The target was an ANTAR domain-containing protein from Actinomycetota, and the sequence used may represent just one domain of it. The site combined helical surface, where leucines and a tyrosine lay among charged and polar side chains, with neighboring loops and the C-terminal end of the chain.

Target sequence: MENREIELGTVEEASVAVARLLAVTHATYERRAQLEHALQSRIAIEQAKGVVAERYGLDLDDAFQLIRRAARTNRMKLHDLVGAIKPGEPSPPELVAVVSDGESV

The binder was a nanobody of 119 residues, numbered sequentially rather than by an antibody scheme.

Starting design: EVQLLESGGGEVQPGGSLRLSCAASGFTYDNYTESWYRQAPGKQREWVSHIKTDGTIKYAESVKGRFTISRDNAKNTLYLQMSSLRAEDTAVYYCARSFTISGVVYFVWGQGTLVTVKP

Computed backbone of the complex, before any changes:
Amino acid sequence: MENREIELGTVEEASVAVARLLAVTHATYERRAQLEHALQSRIAIEQAKGVVAERYGLDLDDAFQLIRRAARTNRMKLHDLVGAIKPGEPSPPELVAVVSDGESV
Amino acid sequence: EVQLLESGGGEVQPGGSLRLSCAASGFTYDNYTESWYRQAPGKQREWVSHIKTDGTIKYAESVKGRFTISRDNAKNTLYLQMSSLRAEDTAVYYCARSFTISGVVYFVWGQGTLVTVKP
């Protein structure tokens, strides 16, 4: 049997290693949650871009710019407007207004 | 001042044909998309077809094979030849030009011309 002081030192080293592993695991989990949220936000934006592009005959970049304009004009968060743009449902009033308004001086 | 003026709307029986025109004046932007849209009573305006300055043409699925977009550059006029018309094609038809300046998309609209397909 090893000396009790050596065993106690080994337990201390194992405790530090476990604490470091838990810290790394926690940081990794938080990083994955952040990446997952970013992915979900991007998926919603890309879906809305596709819906608007088809609905209004626009390229994807122009569709995105139209959505951004509608959000800015109506003082909305982009994500809230994006979430209201759904396949098979009418366009949100904020988007309709920007398209129908057309040219302003 | 940019102006678009539609003409050629009217009443037609199912299966009939109409040709819409859109005369443009005062437009100085040289990269734009010319489009037809329509708005049926109680519905949102929907895209029908476009033609880009590079000649690229697209149609909404609901009108493919029945409608033909074209332009006469000398007359600065956009056309929509509509054939095999159905009751669901009844709408006010608008021509539009769209263009992007500094990442912002703009539309210029005509006043619209009514097409009625009697059931």

All complexes described here were modeled, so every binding outcome is a prediction and not a measurement.

At the start, the binder's framework residues Tyr37 and Trp47 lay against target Tyr56, while in CDR2 His50 hydrogen-bonded to the backbone of target Gly57 and Lys52 formed a salt bridge with target Asp59. The binder's CDR3 loop covered target Leu58, Asp62, Leu66 and Arg69.

## Round 1: positions 103, 106 and 107

Asparagine in place of Gly103, tryptophan in place of Tyr106 and proline in place of Phe107, all in the binder's CDR3, were predicted to impair binding. Phe107 had rested on target Leu58 and Leu66, whereas the other two only grazed the target. Proline removes both the aromatic ring and a backbone NH, a plausible cost, but the variant could not be placed reliably and was dropped.

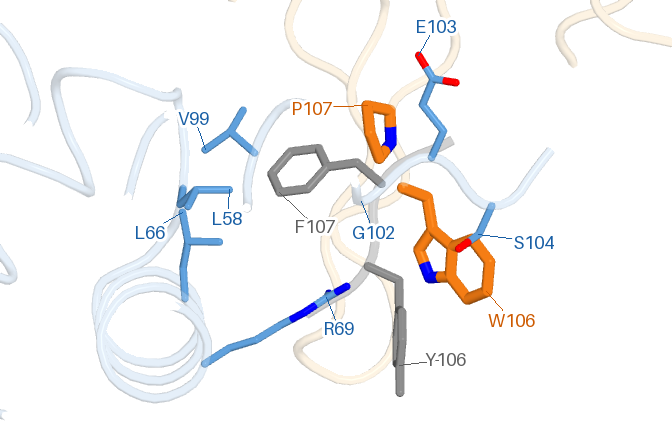
Proline in place of Phe107 and tryptophan in place of Tyr106, with old side chains gray, new ones orange, and target residues including Leu58, Leu66 and Arg69 blue. In every panel, a dashed line is a polar contact in that particular model; a bond that most other predictions lack is treated as absent in the text.

## Round 2: positions 103, 107 and 108

For phenylalanine in place of Gly103, valine in place of Phe107 and asparagine in place of Val108, the predicted outcome was a loss of affinity. No dependable structure emerged. Valine may have been too short to reach the target leucines, although its effect was not isolated.

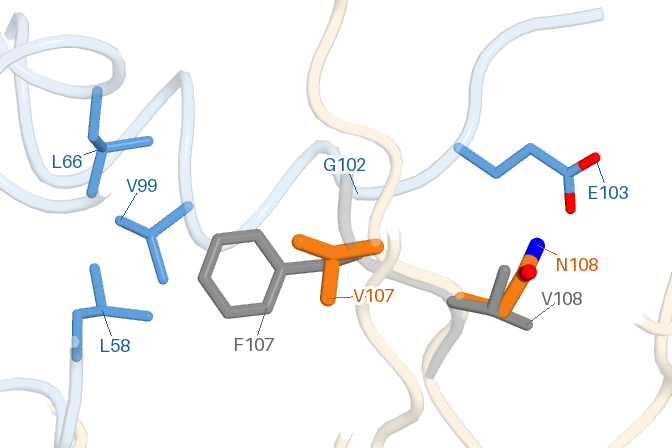
Valine in place of Phe107 and asparagine in place of Val108, overlaid on the earlier pose near target Leu58, Leu66 and Glu103.

## Round 3: position 107

Applied to the starting binder, isoleucine in place of Phe107 was predicted to be detrimental to binding. Although the variant's placement was uncertain, this single mutation suggested that hydrophobic character alone could not replace the ring on target Leu58 and Leu66 in this version of the loop.

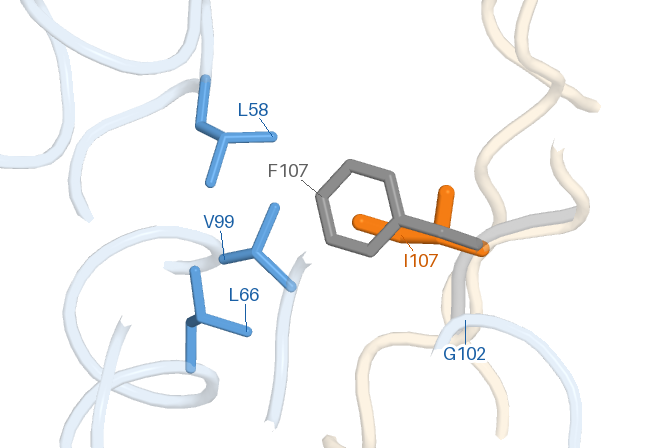
Isoleucine in place of Phe107, overlaid on the earlier pose near target Leu58, Leu66 and Val99.

## Round 4: positions 105 to 107

According to the structural model, leucine in place of binder Val105, arginine in place of Tyr106 and serine in place of Phe107 decreased binding. The valine had touched target Asp62 and hydrogen-bonded through its backbone to target Arg69. The new contacts were unresolved, but a small, polar serine would be expected to cover leucines poorly. The starting design remained the best so far.

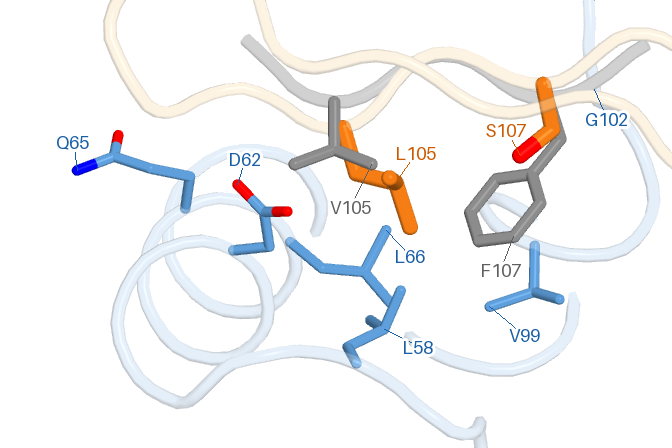
Leucine in place of binder Val105 and serine in place of Phe107, overlaid on the earlier pose near target Leu58, Asp62 and Leu66.

## Round 5: positions 98 and 104

Checked in silico, leucine in place of Ser98 with tyrosine in place of Val104 looked like a large upgrade. At CDR3 position 98, either side chain only brushed target Leu58. Tyr104 kept the valine's packing against target Arg69 and added a hydrogen bond to target Arg72, while binder Phe107 lost contact with Leu58.

Tyrosine suits an arginine-rich surface because its ring can lie along one side chain while its hydroxyl reaches another. That may explain the gain, though neither mutation was tested alone. Both were carried forward.

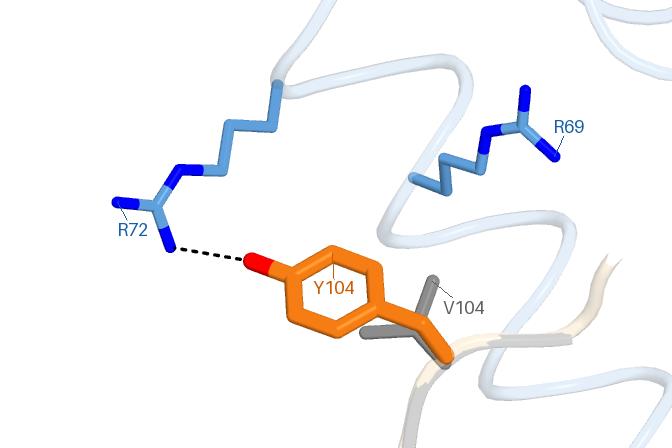
Tyrosine in place of Val104, with target Arg69 and Arg72.

## Round 6: positions 98 and 105

When methionine in place of Leu98 and arginine in place of binder Val105 were modeled, the complex was strongly destabilized. The valine had sat by target Asp62 but also by Arg69, so a positive charge there may have met repulsion or been awkward to bury. With no trustworthy structure, this remained a guess.

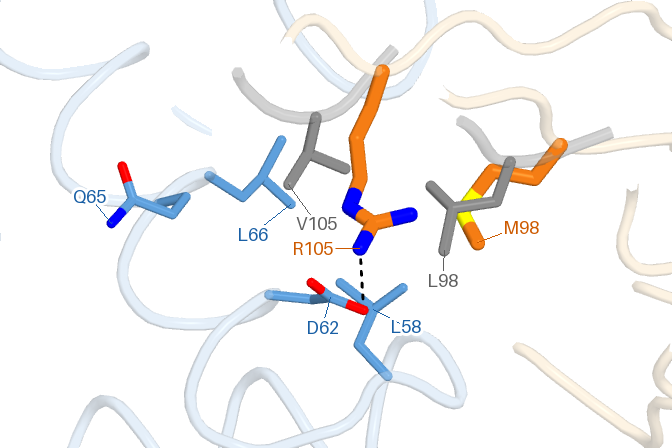
Arginine in place of binder Val105 and methionine in place of Leu98, with target Leu58, Asp62, Gln65 and Leu66.

## Round 7: positions 58, 105 and 107

Asparagine in place of Lys58, phenylalanine in place of binder Val105 and isoleucine in place of Phe107 were predicted to improve binding. Position 58, in CDR2, had no lasting target contact before or after. Phe105 spread across target Leu58, Asp62, Gln65 and Leu66, and its backbone hydrogen-bonded to Gln65 and Arg69. Ile107 gave up packing on target Leu66 and Val99 and formed a backbone-to-backbone hydrogen bond with target Glu103.

Elsewhere, binder Gln44, Phe99 and Gly103 gained contacts with target Val96, Val105 and Gln65, respectively, while binder Arg45 and Trp109 lost theirs with Glu103. Isoleucine at 107 had been unfavorable alone, so it may have become acceptable because Phe105 now covered the leucines. All three mutations were kept.

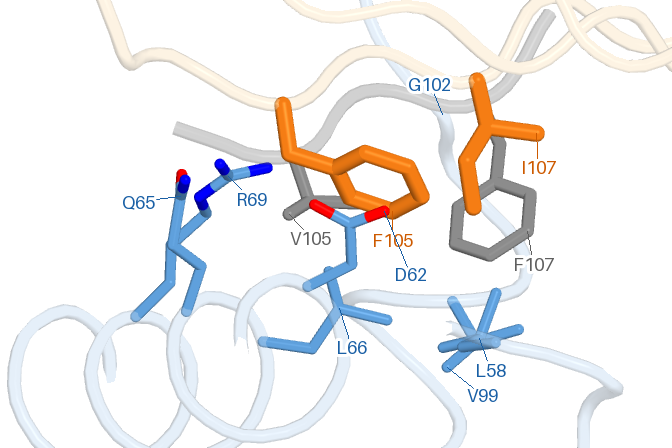
Phenylalanine in place of binder Val105 and isoleucine in place of Phe107, with target residues including Leu58, Asp62, Gln65 and Leu66.

## Round 8: position 99

For leucine in place of Phe99 in CDR3, the prediction was a gain of affinity. The phenylalanine had leaned on target Val105. Leucine made no persistent target contact, but binder Val108 now packed against that valine. The smaller side chain may have let the loop settle against the target's tail, an indirect benefit. This became the best design so far.

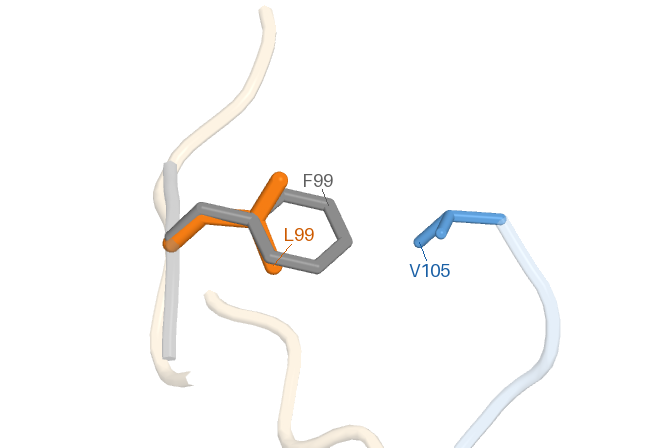
Leucine in place of Phe99, with target Val105.

## Round 9: position 104

In this binder, isoleucine in place of Tyr104 was predicted to be roughly neutral for binding. By now the tyrosine packed against and hydrogen-bonded to target Arg69 and Glu103, whereas isoleucine only skimmed target Gln65 and Arg69. The contacts did not explain why so little changed, a reminder that a modeled hydrogen bond can be dispensable. Tyrosine was retained.

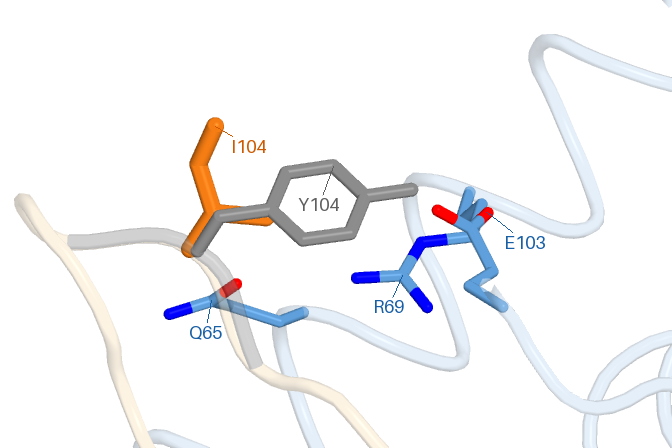
Isoleucine in place of Tyr104, with target Gln65, Arg69 and Glu103.

## Round 10: positions 107 and 108

According to the model, arginines in place of Ile107 and Val108 greatly decreased binding. The original residues had held the backbone of target Glu103 and the side chain of target Val105. The variant found no convincing pose, perhaps because long, charged side chains fitted poorly here despite the nearby glutamate.

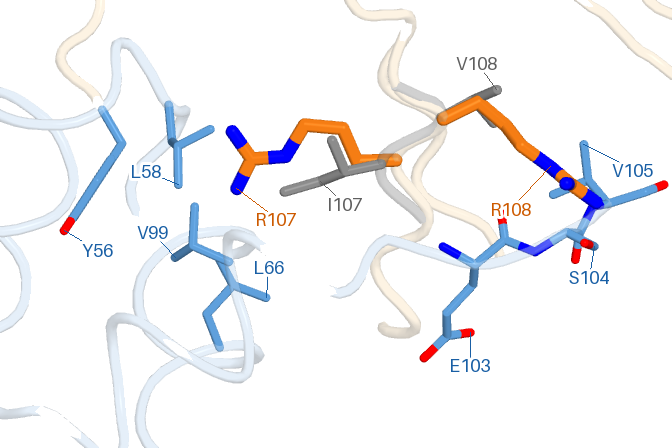
Arginines in place of Ile107 and Val108, overlaid on the earlier pose near target Leu66, Val99, Glu103 and Val105.

## Round 11: position 108

In silico, histidine in place of Val108 looked like a major downgrade. Valine's packing on target Val105 gave way to glancing contact with target residues 103 to 105. Binder Tyr29 also lost that valine, and Tyr104 lost its hydrogen bond to target Arg69. A compact, nonpolar side chain seemed to suit the target's tail better than a larger, polar ring.

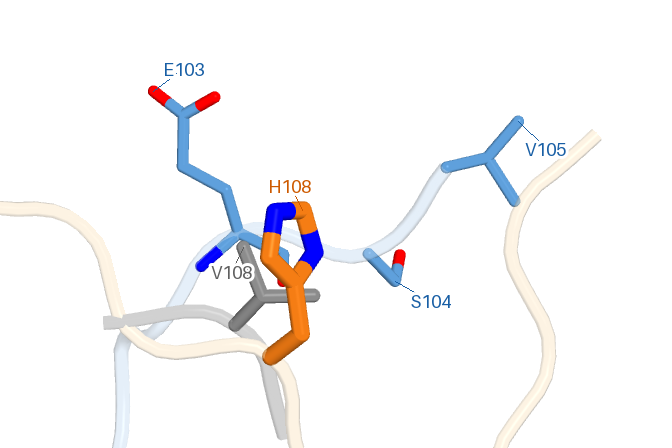
Histidine in place of Val108, with target Glu103, Ser104 and Val105.

## Round 12: positions 106 and 107

When phenylalanines in place of Tyr106 and Ile107 were modeled, the complex was destabilized. Phe107 kept the backbone bond to target Glu103 and regained target Leu66 and Val99, and binder Trp47 added a backbone bond to target Arg55. However, position 106 no longer packed on target Glu103 and Val105, and binder Tyr29 and Val108 also released that valine. The losses along the tail apparently outweighed the gains.

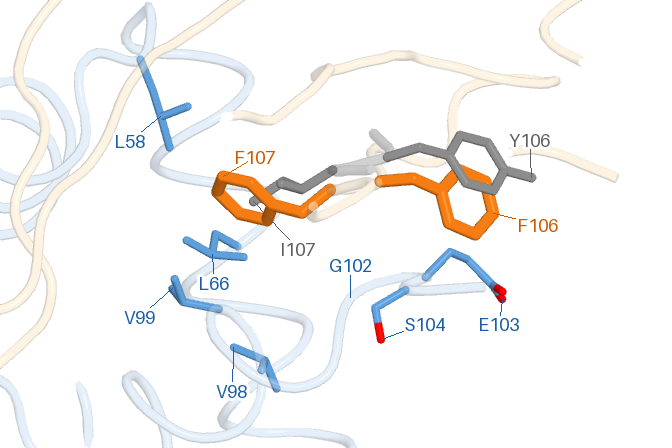
Phenylalanines in place of Tyr106 and Ile107, with target residues including Leu66, Val99 and Glu103.

## Round 13: positions 100 and 105

Lysine in place of Thr100 and glutamine in place of Phe105 were predicted to impair binding severely. Thr100 had hydrogen-bonded to target Asp62, part of the patch under Phe105. The binder now adopted a different pose, with Lys100 bonding to the backbone of target Ser100 and forming a salt bridge with Glu103, and Gln105 lying on target Gly102 and Glu103. These polar contacts seemed a poor exchange for a well-packed ring.

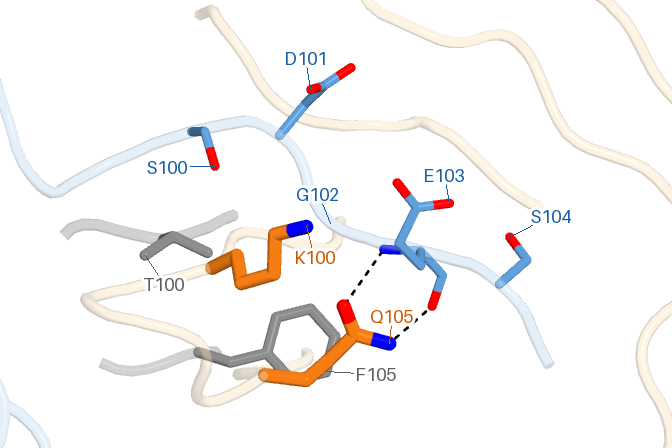
Glutamine in place of Phe105 and lysine in place of Thr100, with the old binder overlaid on the new pose near target Ser100, Gly102 and Glu103.

## Round 14: positions 52, 105 and 106

For methionine in place of Lys52, tyrosine in place of Phe105 and glutamine in place of Tyr106, the predicted outcome was a large loss of affinity. The mutations removed the charge paired with target Asp59, added a hydroxyl to the ring that had covered the target leucines, and took a ring away from the tail. Any of these could have mattered, and no reliable structure distinguished them.

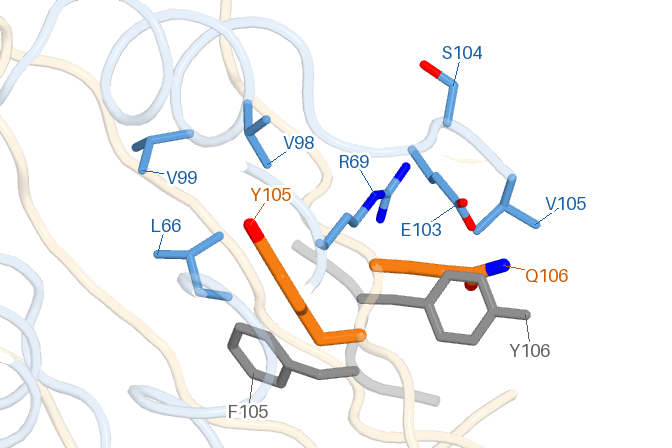
Tyrosine in place of Phe105 and glutamine in place of Tyr106, with target residues including Leu66, Arg69, Glu103 and Val105.

## Round 15: position 50

Applied to this binder, leucine in place of His50 was predicted to be highly detrimental to binding. The CDR2 histidine had lain against target Gly57 and hydrogen-bonded to its backbone. Glycine leaves its backbone accessible to a polar partner, a role that leucine's side chain cannot fill. That was a likely cause, although the variant's own contacts could not be established.

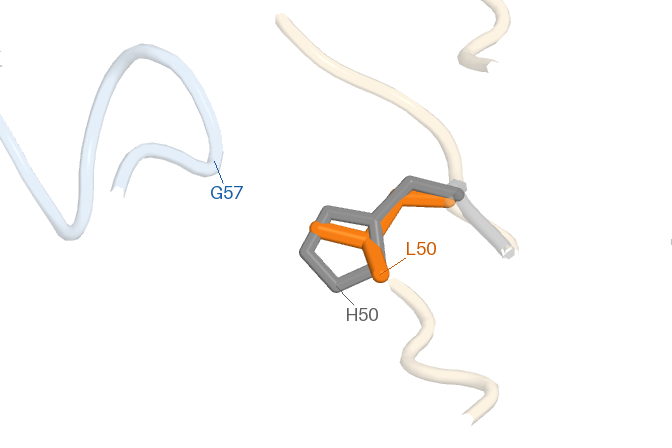
Leucine in place of His50, overlaid on the earlier pose near target Gly57.

## Round 16: positions 29 and 103

The model indicated that lysines in place of Tyr29 and Gly103 sharply decreased binding. Position 29, in CDR1, lost its packing on target Val105. Lys103 preserved the backbone bond to target Gln65, but binder Tyr104 parted from target Arg69, while Ile107 gained contact with target Gly102. Either a looser hold on the tail or added positive charge near Arg69 could have been responsible.

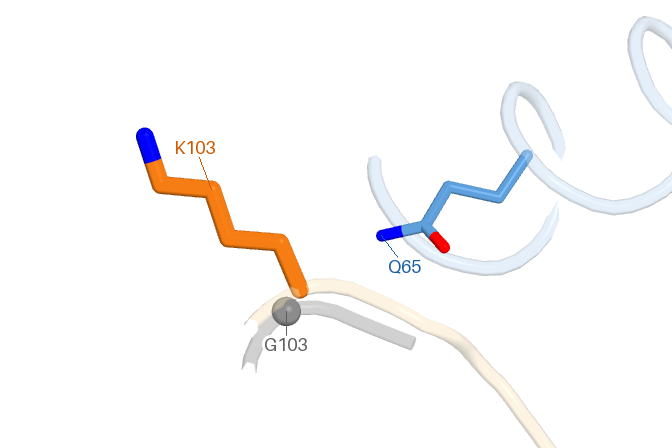
Lysine in place of Gly103, with target Gln65.

## Round 17: positions 29, 103 and 104

Checked computationally, histidine in place of Tyr29, alanine in place of Gly103 and phenylalanine in place of Tyr104 looked like a downgrade. Ala103 kept the backbone bond to target Gln65, but Phe104 lost the tyrosine's contacts with target Arg69 and Glu103. Since isoleucine had shed those harmlessly, other losses may have mattered more: binder positions 29 and 108 left target Val105, Phe105 left target Leu66, and Tyr106 left target Glu103.

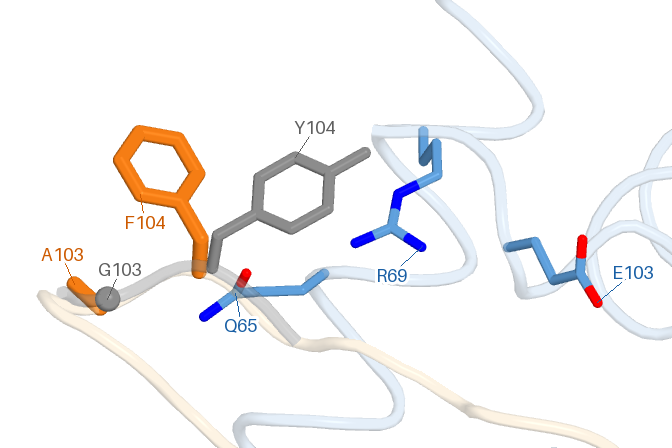
Phenylalanine in place of Tyr104 and alanine in place of Gly103, with target Gln65, Arg69 and Glu103.

## What the predictions favored

The best design overall came from round 8 and was predicted to bind far better than the start, with a confidently modeled interface. It carried Asn58, Leu98, Leu99, Tyr104, Phe105 and Ile107.

Final design: EVQLLESGGGEVQPGGSLRLSCAASGFTYDNYTESWYRQAPGKQREWVSHIKTDGTINYAESVKGRFTISRDNAKNTLYLQMSSLRAEDTAVYYCARLLTISGYFYIVWGQGTLVTVKP

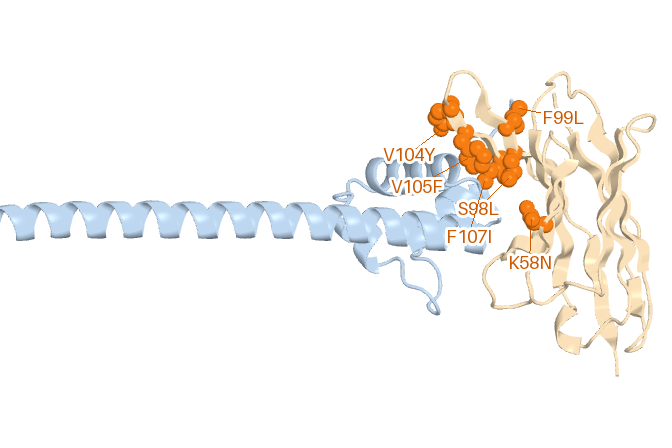
The whole final complex, with the target pale blue, the binder pale orange, and side chains that differ from the start as orange spheres.

The predictions favored a phenylalanine over target Leu58 and Leu66, best supplied from binder position 105, with isoleucine at 107 pairing its backbone with target Glu103. They also favored enclosing target Val105 with binder Tyr29, Tyr106 and a compact, nonpolar Val108, helped by leucine rather than phenylalanine at 99. Binder position 104 accepted either tyrosine or isoleucine.

Around this core, the preferred design kept a hydrogen-bonding histidine at 50 against target Gly57, Lys52 opposite target Asp59 and Thr100 on target Asp62, though only His50 was tested alone. Its framework contacts through Tyr37, Gln44, Trp47 and Trp109 were never probed by mutation. The predictions argued against removing the ring from the target leucines without supplying another, and against loosening the hold on the tail. Every variant that put lysine or arginine into CDR3 also fared worse, always in combination with another mutation, so the site's acidic residues were not reason enough to add positive charge.